Side-chain swaps in a minibinder against an archaeal Mrr domain

A binder at this site must reconcile two kinds of chemistry. The target offers aromatic and aliphatic side chains, which favor burial, close to acidic and basic ones, which give up water reluctantly unless they find a partner. It is a type IV restriction endonuclease Mrr domain-containing protein from Candidatus Prometheoarchaeum syntrophicum, and the binder is a helical protein of 83 residues. All structures and binding changes described here are computed predictions rather than measurements.

Target sequence: MDVQKKMENELSLTELTKKFFSRKYEYIIPENPIKGRSGQKWKFNAFVMYENQKYGVFIREWNRSIGVNQIRQLEKACRDTKCAGGIIVGDTFSCNAEIFGENLGIQVVERSTLVQKMQNGI

Starting binder: GEDEDEDDFLDALLDRLMGGEFSPGKDEFYRRWQERRQKILEDFKGDFDPDARFRLYREMRPAFRRLLLEYFEEIIEEIESSG

Modelled complex:
């Protein structure tokens, strides 16, 4: 049994997300909510920088399916704070969540995808 | 800005479409979207690569919103020509 692979499967979703994206991208964890142009304050779990553009990150460590409403909330947060797009990470998503995220510029990322890509060296 | 006002307008249109306020409704809209989405996907080869994913989603959002606007304009034009 590969001890490294087993340990990676046991990481929290937050730790796994940071580990995965920090390998290639600047990964920023904000200390405080971000005030948007609307005046509303948004709590991002992190930002990922790609080609000098900021991508807002939501991480939902939920035992239930993550629905499209969370994807809409991230997109609204990203628009309000001038992010280029967003990334939402969870264990389980509702049907068609990935396509719905595509429509809004939000990458929908499952834990299993992160684990697989880290094990394959990406 | 002007782009942000358009986004708010298009978000409201999407909510109304999903709520059944238009005919033809959301099923026809999404049928058309799948055709355009497929063409976009042909350019990006479908593998998980974070760089490719960032670029793909940068393309998808404006294409979706453009179709939503076209769909709404088509419905309005059809109503006006039916009067």
């Amino acid at each position: 049994m590969d001890v490294q692979k087993k340990m990676e499967n046991e990481l929290s979703l937050t730790e796994l997300t940071k580990k995965f994206f920090s390998r290639k991208y600047e990964y920023i964890i904000p200390e405080n909510p971000i005030k948007g142009r609307s005046g509303q304050k948004w709590k991002f779990n992190a930002f990922v920088m790609y080609e000098n553009q900021k991508y807002g990150v939501f991480i939902r460590e939920w035992n239930r399916s993550i629905g499209v409403n969370q994807i809409r909330q991230l997109e609204k947060a990203c628009r309000d704070t001038k992010c280029a797009g967003g990334i939402i990470v969870g264990d389980t998503f509702s049907c068609n969540a990935e396509i719905f995220g595509e429509n809004l510029g939000i990458q929908v990322v499952e834990r299993s995808t992160l684990v697989q890509k880290m094990q394959n060296g990406i | 800005g002007e782009d942000e006002d358009e986004d708010d307008f298009l978000d409201a249109l999407l909510d109304r479409l999903m709520g059944g306020e238009f005919s033809p409704g959301k099923d026809e809209f999404y049928r058309r979207w799948q055709e355009r989405r497929q063409k976009i996907l042909e350019d990006f080869k479908g593998d998980f690569d974070p760089d490719a994913r960032f670029r793909l989603y940068r393309e998808m959002r404006p294409a979706f919103r453009r179709l939503l606007l076209e769909y709404f304009e088509e419905i309005i034009e059809e109503i006006e020509s039916s009067g």

The starting design serves as the initial running best. The first mutant puts alanine in place of the binder's Asp8, which forms a salt bridge with target Arg79, and isoleucine in place of Phe54, which rests against target Tyr25, Tyr50, Tyr55, Ile87 and Gln107. The model suggests that these swaps leave affinity far lower than before. No reliable bound arrangement emerges, and either the lost charge or the lost ring could be responsible.

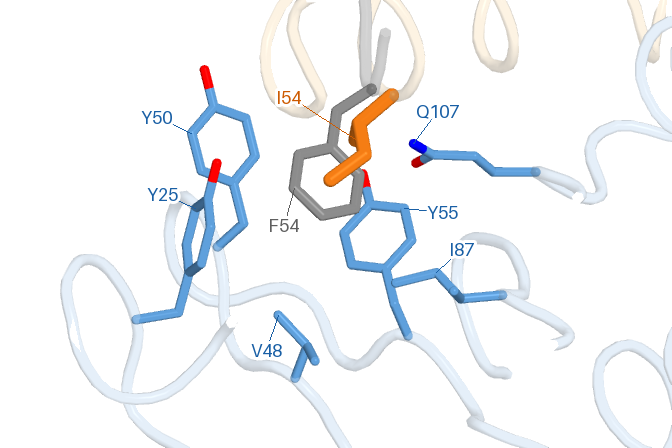
Isoleucine in place of Phe54 near target Tyr25, Tyr50 and Tyr55, with the old side chain gray, the new one orange and target residues blue. Here and below, any dashes link polar atoms that lie close in one sampled model; the text goes by what most predictions agree on, which may be fewer bonds.

The next mutant has leucine in place of Asp51, arginine in place of Met60 and leucine in place of Phe64, all on the binder's third helix. Asp51 pairs with target Lys24 and hydrogen-bonds to Tyr25, while Met60 and Phe64 lie against target Glu102 and Asn103, respectively. Predicted binding is greatly diminished, and the binder's placement becomes uncertain. Leucine cannot reproduce the aspartate's polar bonds, although the other swaps may also contribute.

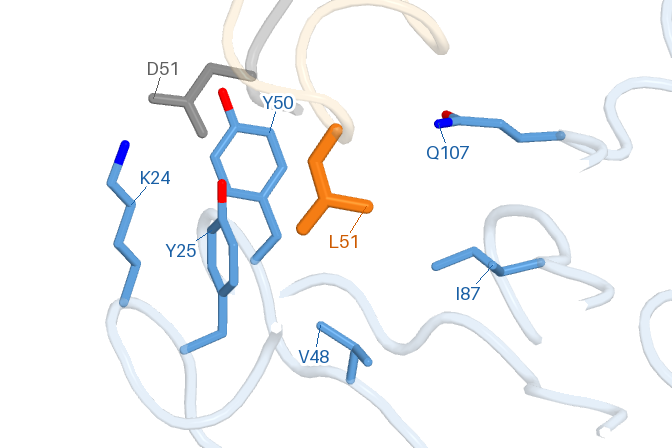
Leucine in place of Asp51, beside target Lys24, Tyr25 and Tyr50.

Another mutant combines aspartate in place of Tyr57, lysine in place of Arg61 and valine in place of Phe64. Tyr57 covers target Glu102 and Gly105 through Gln107, Arg61 pairs with target Glu75, and Phe64 meets target Asn103. Computed binding is severely weakened relative to the running best, with no dependable complex to inspect. A carboxylate near Glu102 may be repelled, but the swaps cannot be judged separately.

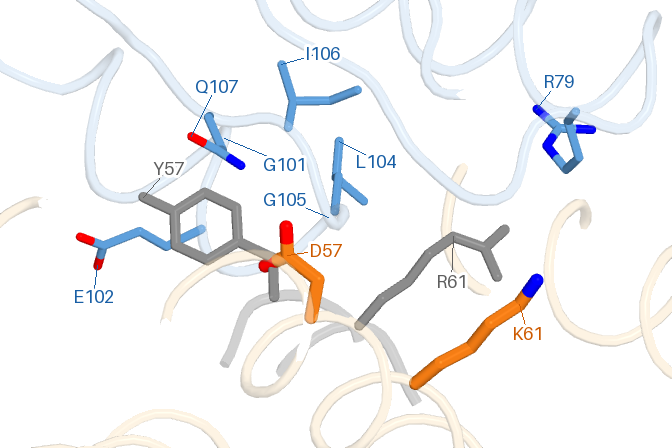
Aspartate in place of Tyr57 and lysine in place of Arg61, near target Arg79, Glu102 and Gly105.

Arginine in place of Glu4, the binder's partner for target Arg37, is then combined with lysine in place of Phe54 at the target's tyrosine cluster. Expected affinity stands far below that of the running best. The binder again lacks a credible position, plausibly because one positive charge faces another or because lysine suits a hydrophobic patch poorly.

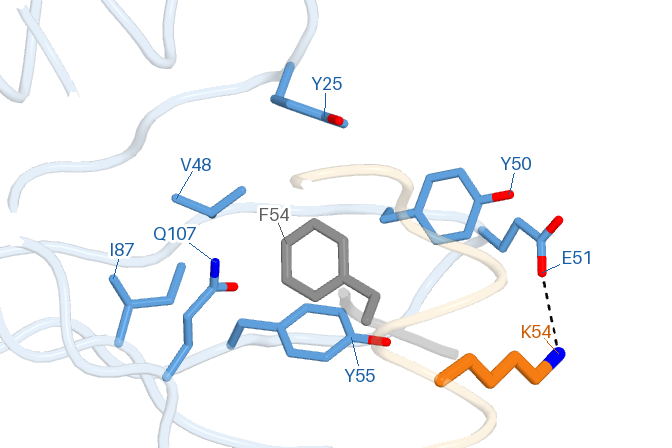
Lysine in place of Phe54, among target Tyr25, Tyr50, Tyr55 and Ile87.

Valine in place of the binder's Phe54 tests that aromatic contact alone. Against the running best, predicted binding gives a large advantage to the unchanged design. The model cannot place the mutant with confidence, so this swap suffices to undermine the starting interface. Valine is probably too short to fill the space between the target's tyrosines.

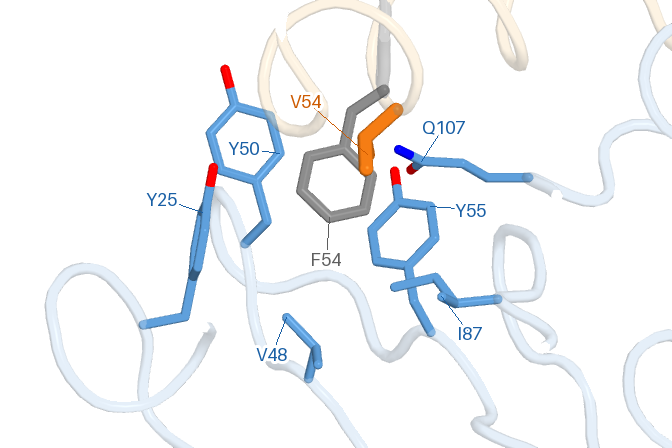
Valine in place of Phe54, facing target Tyr25, Tyr50 and Tyr55.

Glycine in place of the binder's Arg61 removes a side chain that pairs with target Glu75, lies against Leu104 and Gly105, and approaches the like-charged Arg79. The model suggests that affinity is far higher than before, and this mutant becomes the running best. Gly61 only grazes the target. On the binder's first helix, Glu4 and Asp8 lose their salt bridges, while Asp7 and Asp11 gain bridges to target Arg37 and Arg72. Relief from crowding and repulsion may let the binder settle better, outweighing the lost ion pairs.

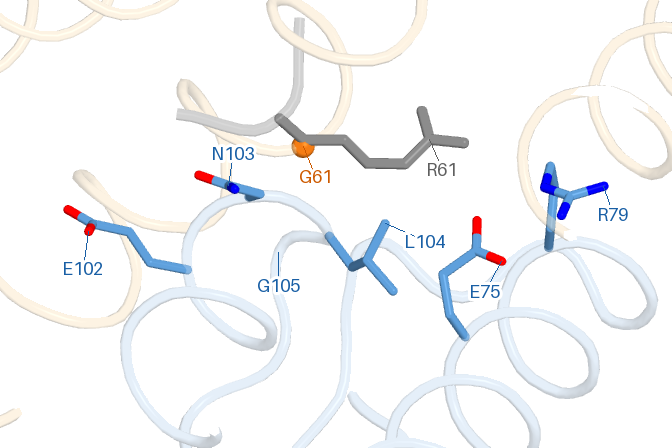
Glycine in place of Arg61, near target Glu75, Arg79, Leu104 and Gly105.

On this background come glutamine in place of Pro50, which touches target Tyr25, and asparagine in place of Tyr57, which spans target Glu102 and Gly105 through Gln107. Predicted binding is enhanced, and both swaps are carried forward. Gln50 adds contact with target Phe21 and a hydrogen bond to Gln107, while Asn57 retains only Gly105. The binder's Phe54 now also reaches Phe21 and hydrogen-bonds to Tyr55 through the backbone. The pair may seat the third helix more closely, though neither swap can be credited alone.

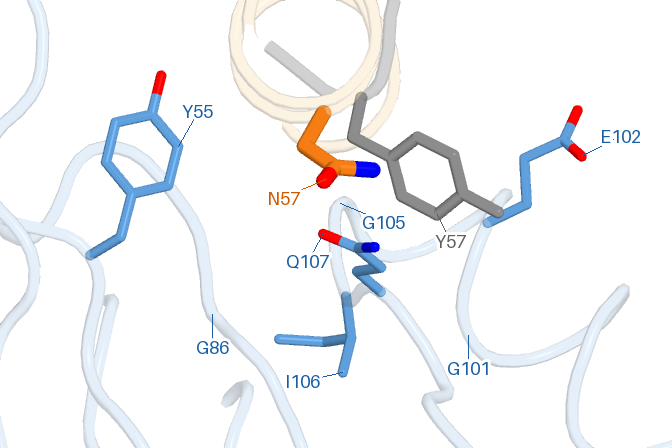
Asparagine in place of Tyr57, near target Glu102, Gly105 and Gln107.

Lysine in place of Glu28 reverses a charge on the binder's second helix, at a position without lasting target contact. Computed binding is essentially unchanged relative to the running best, which is retained. The lysine likewise finds no partner, presumably being too distant to matter.

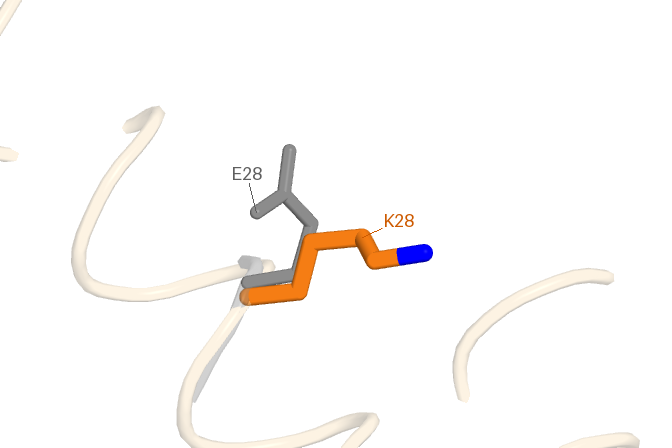
Lysine in place of Glu28, with no target residue near enough to draw.

The binder's first helix next receives glutamate in place of Asp3, tyrosine in place of Leu10 and leucine in place of Arg16. Asp3 brushes target Arg37, Leu10 lies against target Arg79, and Arg16 makes no stable contact. Expected affinity stands above that of the running best, so all three swaps are kept. Glu3 forms a salt bridge with Arg37, Tyr10 stays on Arg79, and Leu16 remains out of contact. The longer acid and a ring beside arginine are both plausible contributors, even though the binder's Arg65 loses its bridge to target Glu75.

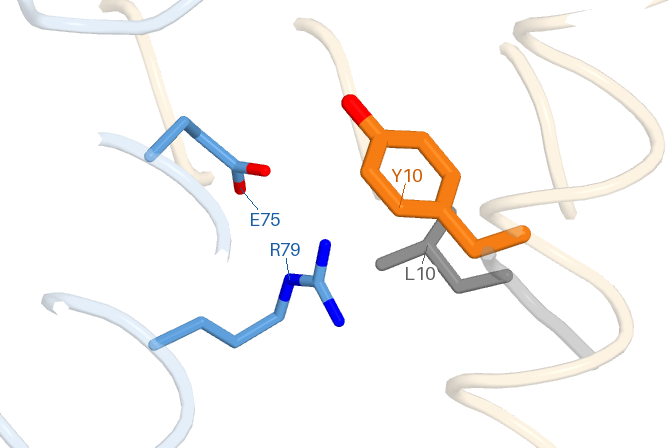
Tyrosine in place of Leu10, beside target Glu75 and Arg79.

A mutant of the second helix has phenylalanine in place of Trp33, asparagine in place of Gln34 and lysine in place of Leu41. Trp33 hydrogen-bonds to target Asn103, Gln34 has no regular partner, and Leu41 skims target Glu102. In predicted binding, the mutant ties with the running best and is not adopted. Phe33 keeps the packing without the hydrogen bond, and Lys41 pairs with Glu102. These effects may cancel, or both may be small.

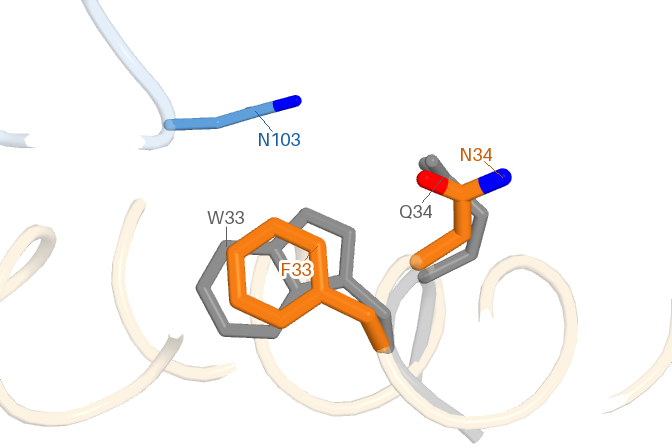
Phenylalanine in place of Trp33 and asparagine in place of Gln34, with target Asn103.

Valine in place of Phe54 returns, now with histidine in place of Arg55. Here the binder's phenylalanine touches target Phe21, Tyr25, Val48, Tyr50, Tyr55 and Ile87, and its arginine hydrogen-bonds to Tyr50. The model suggests that affinity is lower than before, and the mutant is set aside. Val54 reaches only Tyr50 and Tyr55, while His55 touches Tyr50 without the hydrogen bond. Given the earlier valine result, an underfilled hydrophobic patch is the likelier cause.

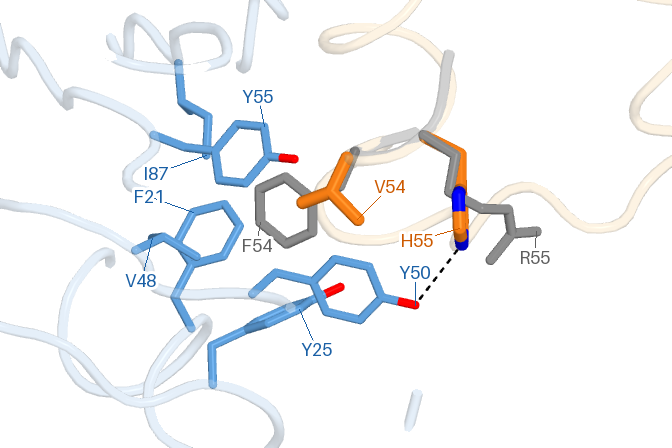
Valine in place of Phe54 and histidine in place of Arg55, near target Phe21, Tyr25, Tyr50 and Tyr55.

The following mutant has tyrosine in place of Glu3, glutamine in place of Asp7 and methionine in place of Arg58. The binder's acids both pair with target Arg37, Asp7 also with Arg79, and Arg58 bonds to target Glu51 and Gln53. Predicted binding is roughly preserved, and the running best stays. Tyr3 lies against Arg37 and hydrogen-bonds to target Asp80, Gln7 hydrogen-bonds to Arg79, and Met58 retains target Ala84. Neutral contacts apparently can stand in for these salt bridges.

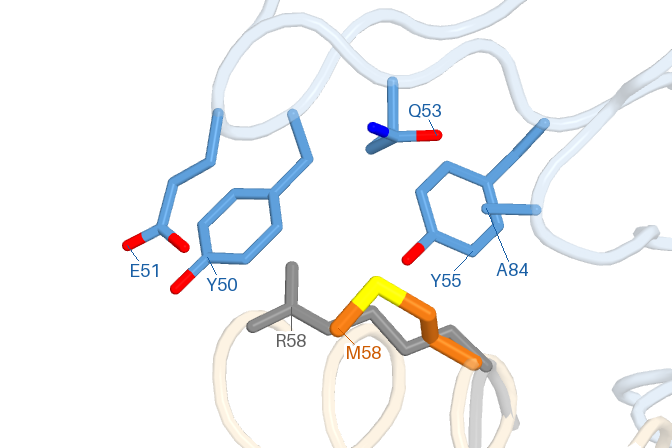
Methionine in place of Arg58, near target Glu51, Gln53, Tyr55 and Ala84.

Lysine is then put in place of both Asp43, which has no persistent target contact, and Arg55, which hydrogen-bonds to target Tyr50. Computed binding is about the same as for the running best, and neither swap is kept. Lys43 finds no partner, and Lys55 merely leans on Tyr50, suggesting that the hydrogen bond contributes little.

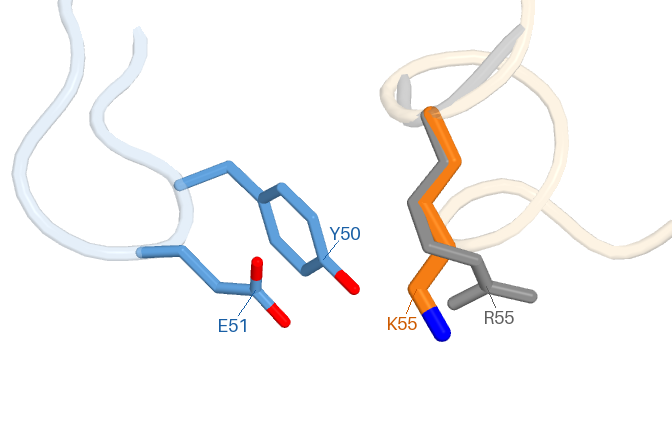
Lysine in place of Arg55, beside target Tyr50 and Glu51.

Another mutant puts leucine in place of the binder's Met18, Phe48 and Met60. Met18 sits against target Val68, Arg72 and Phe100, Phe48 grazes target Lys117, and Met60 meets target Glu102. Expected affinity stands about level with that of the running best, which remains. Each leucine keeps its predecessor's contacts, so general nonpolar bulk seems sufficient.

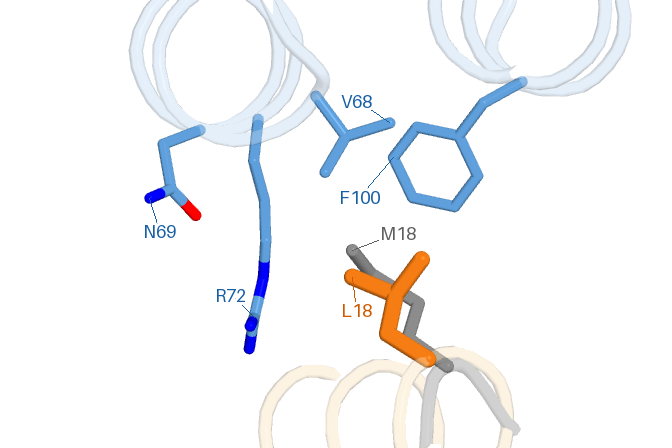
Leucine in place of Met18, near target Val68, Arg72 and Phe100.

Valine in place of Glu4 is combined with glutamate in place of Asp51 and leucine in place of Phe54. Glu4 now only skirts target Arg37 and Ser38, Asp51 bonds to target Lys24 and Tyr25, and Phe54 occupies the hydrophobic patch. Predicted binding favors neither design, leaving the running best in place. Val4 loses contact, and Glu51 of the binder keeps a hydrogen bond to Tyr25 without the Lys24 bridge. Leu54 holds Tyr25, Tyr50 and Tyr55, perhaps because it branches farther from the backbone than valine or isoleucine and better mimics phenylalanine.

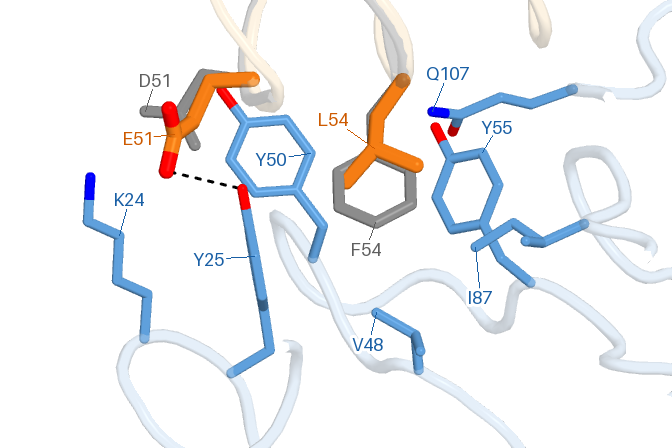
Leucine in place of Phe54 and glutamate in place of Asp51, near target Lys24, Tyr25, Tyr50 and Tyr55.

A further mutant has methionine in place of Arg55, the hydrogen-bond partner of target Tyr50, and asparagine in place of Gly61, which lightly touches target Asn103 through Gly105. The model suggests that affinity stays about where it was, and the swaps are not adopted. Met55 still contacts Tyr50, while Asn61 hydrogen-bonds to target Glu75 and the Leu104 backbone. The benefit of glycine therefore probably reflects the removal of arginine more than a need for glycine itself.

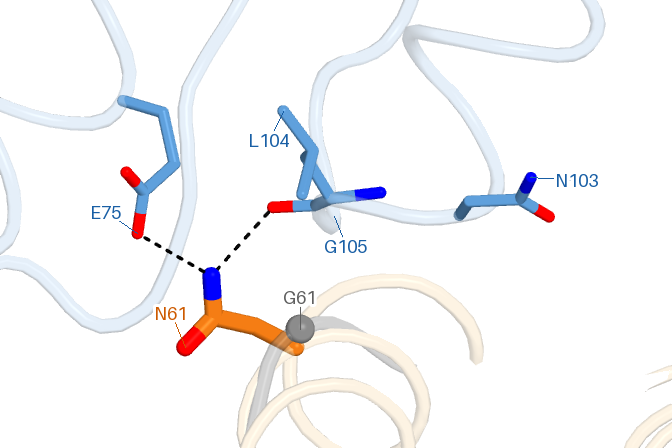
Asparagine in place of Gly61, near target Glu75, Asn103, Leu104 and Gly105.

The best design overall carries Glu3, Tyr10, Leu16, Gln50, Asn57 and Gly61. It is predicted to bind far better than the start, with a confidently modelled interface.

Final binder: GEEEDEDDFYDALLDLLMGGEFSPGKDEFYRRWQERRQKILEDFKGDFDQDARFRLNREMGPAFRRLLLEYFEEIIEEIESSG

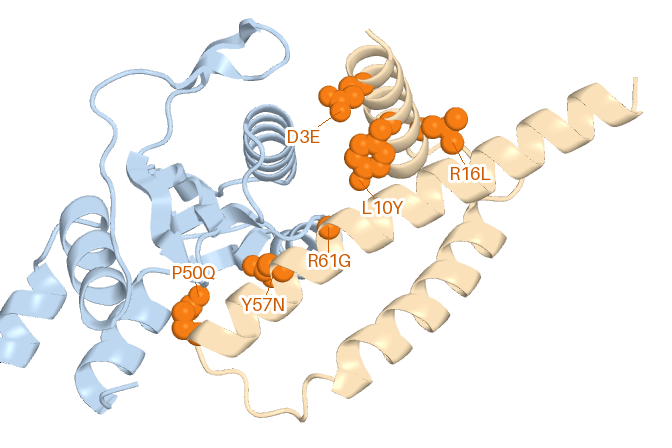
The final complex, with the target pale blue, the binder pale orange and side chains that differ from the start shown as orange spheres.

The predictions favor a binder that fills the patch around target Tyr25, Tyr50 and Tyr55 with phenylalanine, or possibly leucine, at position 54, and that keeps position 61 small and uncharged. Around this center, they favor glutamine at 50 together with asparagine at 57, and are consistent with an acid at 51 and nonpolar residues at 18 and 60. The first helix suits acidic or hydrogen-bonding groups facing target Arg37, Arg72 and Arg79, with tyrosine at 10, although several salt bridges appear replaceable. The clearest choices to avoid are valine at 54 and arginine at 61. Isoleucine or lysine at 54, leucine at 51, aspartate at 57 and smaller residues at 64 are also suspect, but appear only alongside other swaps.